# Reshaping a minibinder against a DUF2383 protein

The binder covers a helical surface of a DUF2383 domain-containing protein from Sporocytophaga, where small polar residues and nonpolar patches lie among charged side chains. The binder meets it mainly with its third and fourth helices.

Target sequence: MKETFELVSGVNSLIRTLNDRFSFFKELIGMTENNAFQNISSTNCSQSKVLQKELLKYSDETAEEAGTSFSSDSKRFWIKLKDNITGTSLNTIFQEAIKVEKNTLKAYQEILGLNLPSDLKNLISGQYFLIEKNYKELTLLEQEYSDA

Starting binder: MDEELIEKIKKMNAKELMKEIEKLLNDPSYSDEDKYWLKFLKIILEDGFEDAELDIFLLKNALKNSKDLAPIVAALMARVIEWQEEALKKEKQ

The two are predicted to dock like this:
Amino acid sequence: MKETFELVSGVNSLIRTLNDRFSFFKELIGMTENNAFQNISSTNCSQSKVLQKELLKYSDETAEEAGTSFSSDSKRFWIKLKDNITGTSLNTIFQEAIKVEKNTLKAYQEILGLNLPSDLKNLISGQYFLIEKNYKELTLLEQEYSDA
Amino acid sequence: MDEELIEKIKKMNAKELMKEIEKLLNDPSYSDEDKYWLKFLKIILEDGFEDAELDIFLLKNALKNSKDLAPIVAALMARVIEWQEEALKKEKQ
């Protein structure tokens, strides 16, 4: 009973984090003519949707309930994103995107530190590696544009 | 072999598309990227039009920019785009 609540709470936290990730990259779609960044943003957007759906079988919330909550709780990121849109360089947008990915990976690392059932541990570990791959691609792309 | 299935996919309804997607998800020869797009298509077919315009955009962007998608996965993505566009037009009528 107590472990079940902590497990469900951890899964709900990942779903909320993925909703924040989805919303952030959804807002970035179309903001730049850089095709590589557009592709990473679109991929992270669709990926967050898929990863969320996979976690719902371990949750007592719907994605809709979690998503509604996240838009209010993510105001700091949205305010910062809005400032980036209205006059901020592409390099600053890259920095914010890297920060979102770091926070997402941190949330995954925290739940992977819990005593998870094997099927859930395998799922979350697989999701972590996919996000980490995209994070590494994003950091390489940011480095390329910083050097230009 | 795959070319015949690709031509069939162009005419499949949602039920037939779901059946094919599930077959491919159970086939270990497909890449992790292929499987994530197949899972995305499954969500669209199961959940319907939560945000069809965004879903169409994401699928079109993937087809434009991804270079390692299996041809059959790309065909499924293209067919789901058509299905969503057709359904959106009917709702406007």

Every structure and binding effect described here is computed, not measured. Each design makes one substitution in the working design, the best so far, and is compared with it.

## W37Y

Problem: Is W37Y predicted to mature affinity?

Solution: No, predicted affinity stays flat. The binder's Trp37, on helix 3, rests against target Ser46, whereas the smaller tyrosine only grazes target Thr43. Tryptophan stays for now.

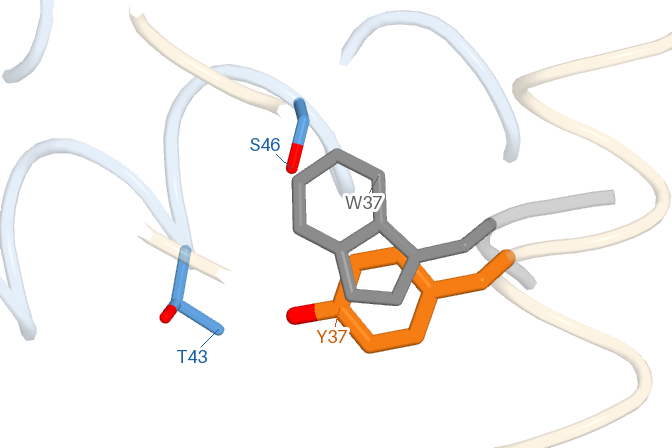
W37Y beside target Thr43 and Ser46, with the old side chain gray, the new one orange and target residues blue. In every panel, a dashed line is a polar contact in that particular model; a bond that most other predictions lack is treated as absent in the text.

## M18I

Problem: What does M18I do to predicted affinity?

Solution: It leaves it about unchanged. Neither side chain at this helix 2 position keeps contact with the target. Elsewhere, binder Glu50 moves away from the like-charged target Glu64, and binder Asn61 fits less closely against target Ser42. Methionine stays.

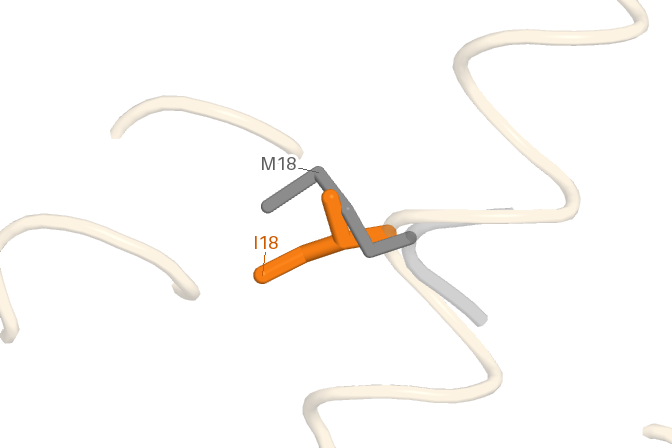
M18I, with no target residue near enough to draw.

## L58Q

Problem: Is the L58Q variant expected to bind more tightly?

Solution: No, it is expected to bind far less tightly. Binder Leu58, on helix 4, lies against target Ser42, Cys45 and Ser46. With glutamine, the binder cannot be placed reliably, perhaps because burying a polar amide costs too much here. Leucine stays.

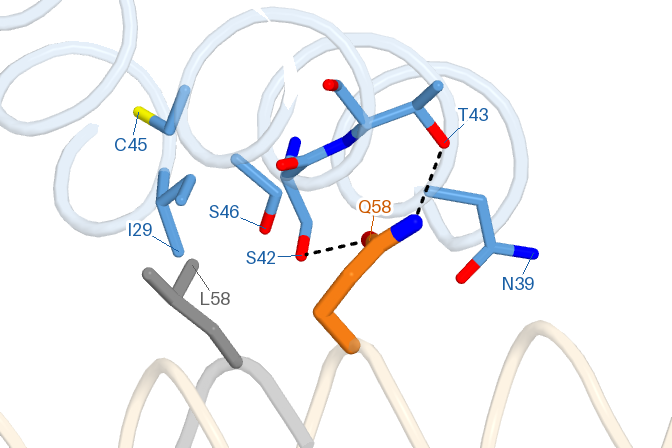
L58Q near target Ser42, Cys45 and Ser46.

## I43T

Problem: Would I43T count as affinity-maturing in the model?

Solution: No, it erodes predicted affinity. Binder Ile43, on helix 3, touches target Lys49, Val50 and Lys53, and with threonine the binding arrangement becomes uncertain. Lysine has a long hydrocarbon stem, so this patch probably suits a larger, nonpolar partner. Isoleucine stays.

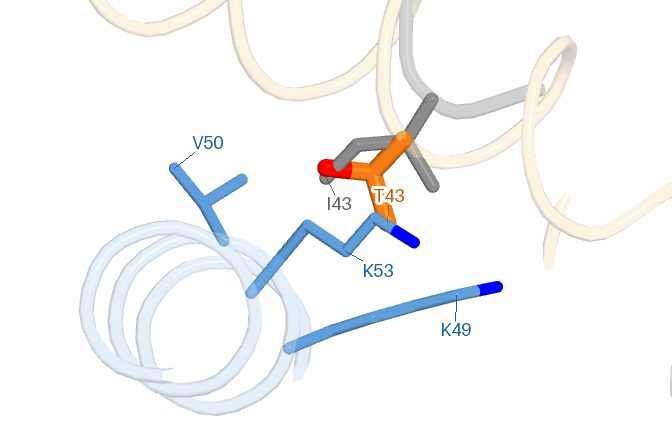
I43T near target Lys49, Val50 and Lys53.

## F57H

Problem: How does F57H affect computed affinity?

Solution: It makes little difference. The binder's phenylalanine on helix 4 leans on target Ile29, and histidine does the same, suggesting that a more polar ring can serve. Phenylalanine stays.

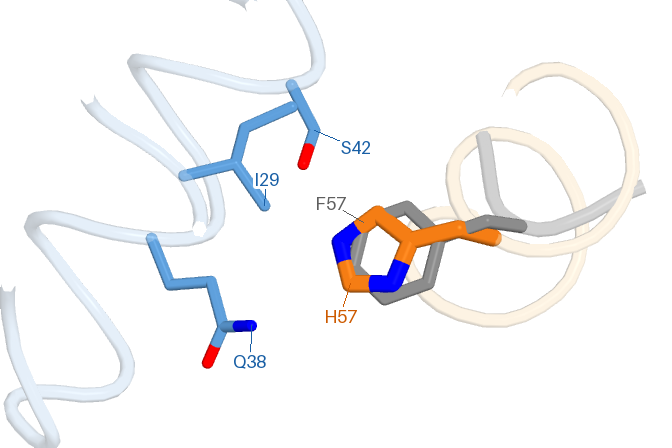
F57H near target Ile29, Gln38 and Ser42.

## D47V

Problem: Does the D47V variant bind more tightly in the prediction?

Solution: No, predicted binding is weaker. Binder Asp47, on helix 3, forms a salt bridge with target Lys53. Uncharged valine cannot, which may be why no dependable model of the complex emerges. Aspartate stays.

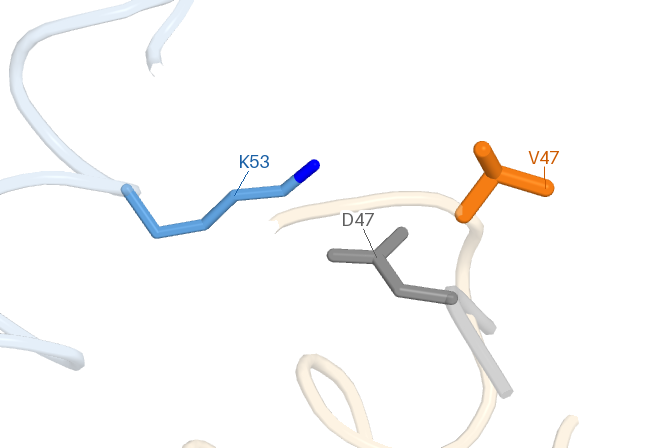
D47V beside target Lys53.

## Y36L

Problem: Is Y36L an affinity-maturing substitution, as modelled?

Solution: Yes, predicted affinity improves greatly. Binder Tyr36, on helix 3, reaches target Val50, Leu51 and Leu130. Leucine keeps Val50, gives up the others and meets target Gln47, while binder Asp32 now settles against Leu130. The smaller side chain may let this part of the helix seat better. Y36L enters the working design.

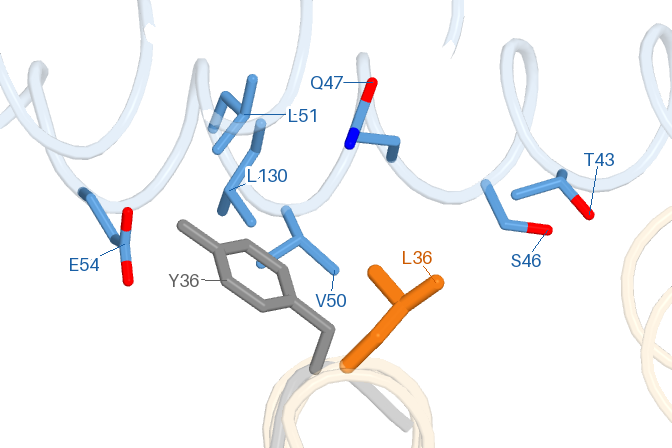
Y36L among target Gln47, Val50, Leu51 and Leu130.

## F40I

Problem: What happens to predicted affinity with F40I?

Solution: It drops sharply. Binder Phe40, on helix 3, spans target Ser46, Lys49 and Val50, whereas isoleucine falls short of Lys49. A broad, flat ring probably covers this surface better than a short, branched chain. Phenylalanine stays.

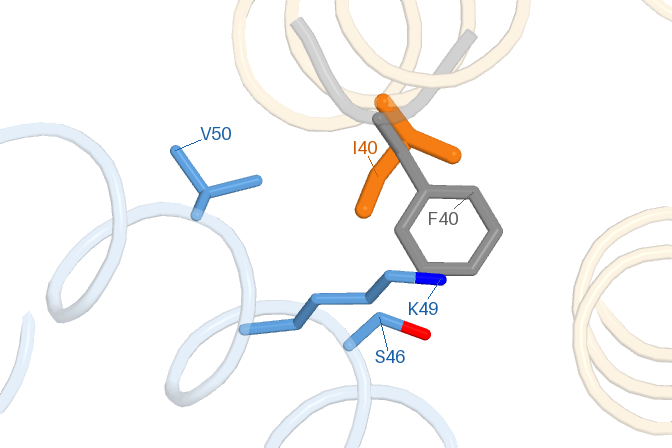
F40I facing target Ser46, Lys49 and Val50.

## E46H

Problem: Is the E46H variant predicted to hold the target more tightly?

Solution: No, it is predicted to hold about as tightly. Neither residue at this helix 3 position makes a lasting target contact. Binder Phe40 loses touch with target Lys49 here, so that loss alone seems unlikely to explain the F40I result. Glutamate stays.

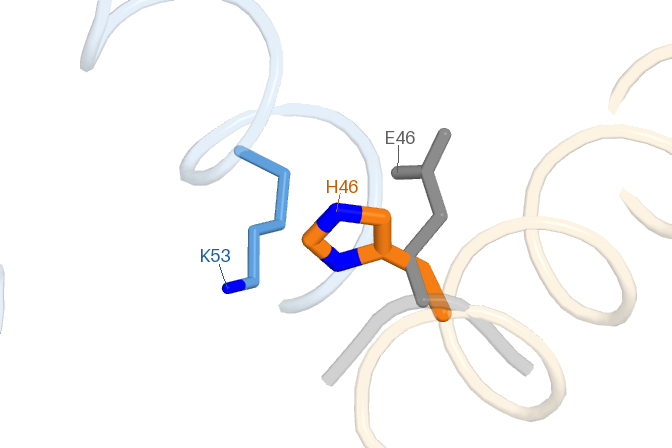
E46H near target Lys53.

## K39P

Problem: Would K39P be expected to mature affinity?

Solution: No, it severely erodes predicted affinity. Binder Lys39 touches target Val50 and forms a salt bridge with target Glu54, and proline keeps only the Val50 contact. Binder Asp32, Leu36 and Phe40 also lose their respective contacts with target Leu130, Val50 and Lys49. Proline lacks a backbone hydrogen-bond donor and may distort helix 3, an effect this design cannot separate from the lost charge. Lysine stays.

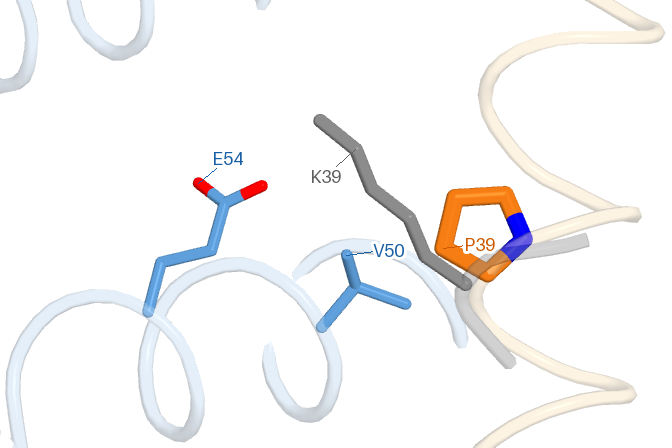
K39P near target Val50 and Glu54.

## W37Y alongside Leu36

Problem: What does W37Y do to predicted affinity now that the binder carries Leu36?

Solution: It raises it. This time tyrosine rests against target Ser46 just as tryptophan does, so the contacts do not explain the gain. Since the same substitution was neutral beside Tyr36, its value appears to depend on its neighbor. The working design becomes Y36L+W37Y.

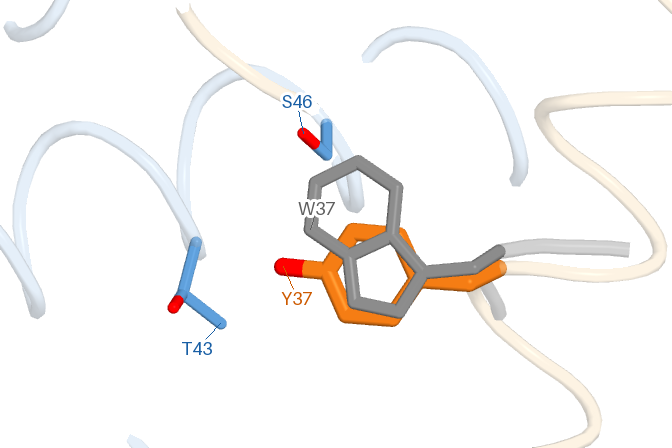
W37Y beside target Thr43 and Ser46.

## L58I

Problem: Does the L58I variant bind more tightly in the model?

Solution: No, modelled binding is about the same. Binder Leu58 sits against target Ser42 and Cys45, while isoleucine only brushes these and Ser46. Binder Asn61 shifts its hydrogen bond from target Ser42 to Asn39. Taken with L58Q, this suggests that nonpolar character matters more than exact shape. Leucine stays.

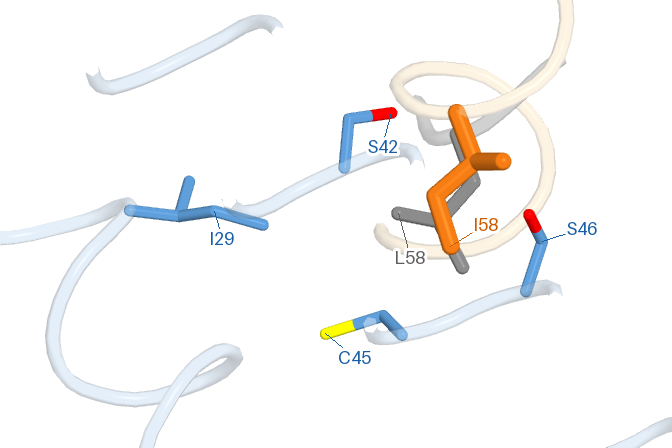
L58I near target Ser42, Cys45 and Ser46.

## F40Y

Problem: Does the prediction make F40Y an affinity-maturing substitution?

Solution: No, predicted affinity holds level. Tyrosine covers target Ser46, Lys49 and Val50 as phenylalanine does. This fits a preference for an aromatic ring, with no evident benefit from the hydroxyl. Phenylalanine stays.

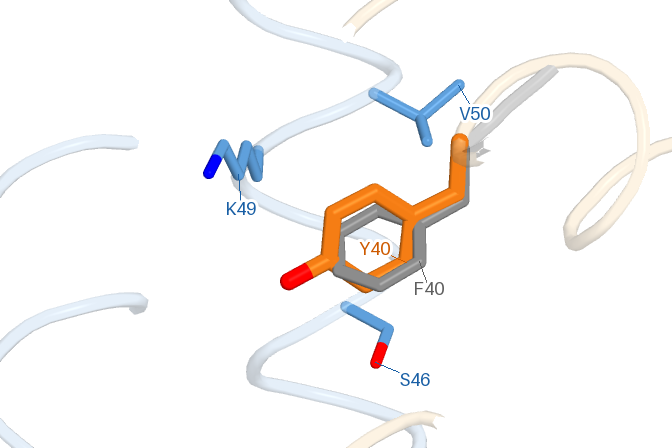
F40Y facing target Ser46, Lys49 and Val50.

## L54R

Problem: What effect does L54R have on computed affinity?

Solution: It lowers it. Binder Leu54, on helix 4, nestles against target Phe22 and Lys26. Arginine keeps only Phe22 and brings positive charge close to target Lys49, whose salt bridge with binder Asp55 disappears. Repulsion and poorer packing plausibly both contribute. Leucine stays.

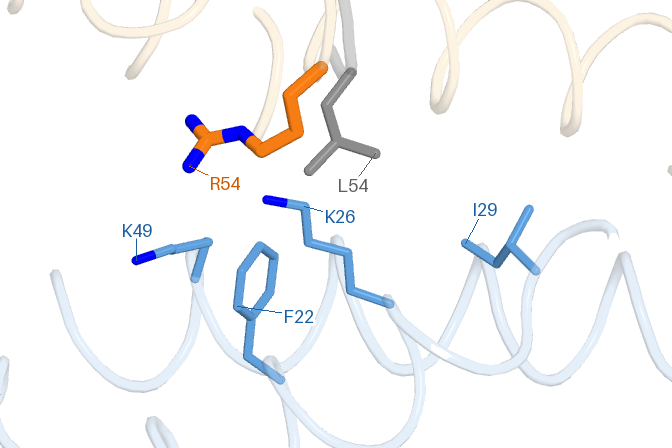
L54R among target Phe22, Lys26 and Lys49.

## K11G

Problem: Is the K11G variant expected to bind more tightly?

Solution: No, it is expected to bind about equally well. This position on the binder's first helix has no persistent target contact as either lysine or glycine. Lysine stays.

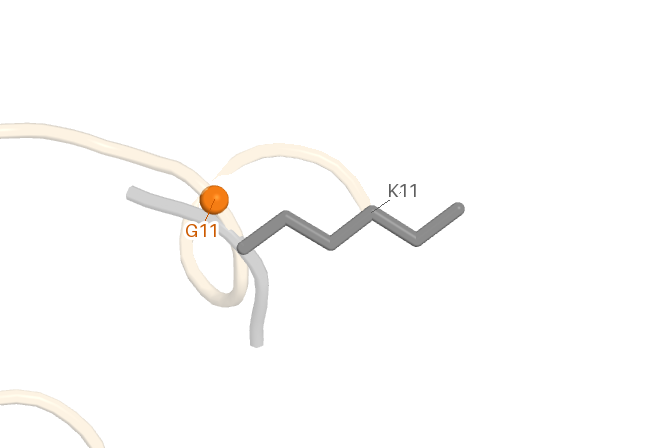
K11G, with no target residue within drawing range.

## The resulting binder

The best design overall is Y36L+W37Y. It is predicted to bind far better than the starting binder, and its interface is modelled with confidence.

Final binder: MDEELIEKIKKMNAKELMKEIEKLLNDPSYSDEDKLYLKFLKIILEDGFEDAELDIFLLKNALKNSKDLAPIVAALMARVIEWQEEALKKEKQ

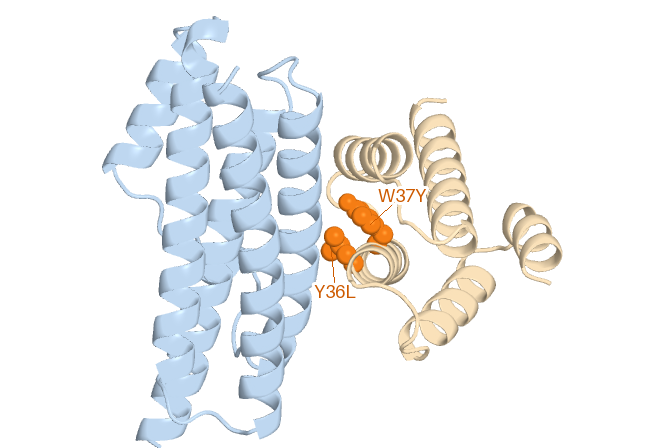
The final complex, with the target pale blue, the binder pale orange and the Y36L+W37Y side chains as orange spheres.

## What this target wants

On the binder's helix 3, the predictions favor leucine over tyrosine at position 36, against target Gln47 and Val50. With that leucine present, they favor tyrosine at 37, against target Ser46. They also favor an aromatic ring at 40 and nonpolar bulk at 43, around target Val50. Binder Lys39 and Asp47 supply opposite charges for target Glu54 and Lys53.

On helix 4, they favor leucine at 54, beside target Phe22 and Lys26, and leucine or isoleucine at 58, near target Ser42 and Cys45. Position 57 accepts phenylalanine or histidine against target Ile29. Binder Asp55 and Asn61 make polar contacts with target Lys49 and Ser42, though neither is tested directly.

The predictions argue against polar replacements at binder positions 43 and 58, proline at 39, arginine at 54, and losing the ring at 40 or the charge at 47. The substitutions tried outside the contact surface make little predicted difference.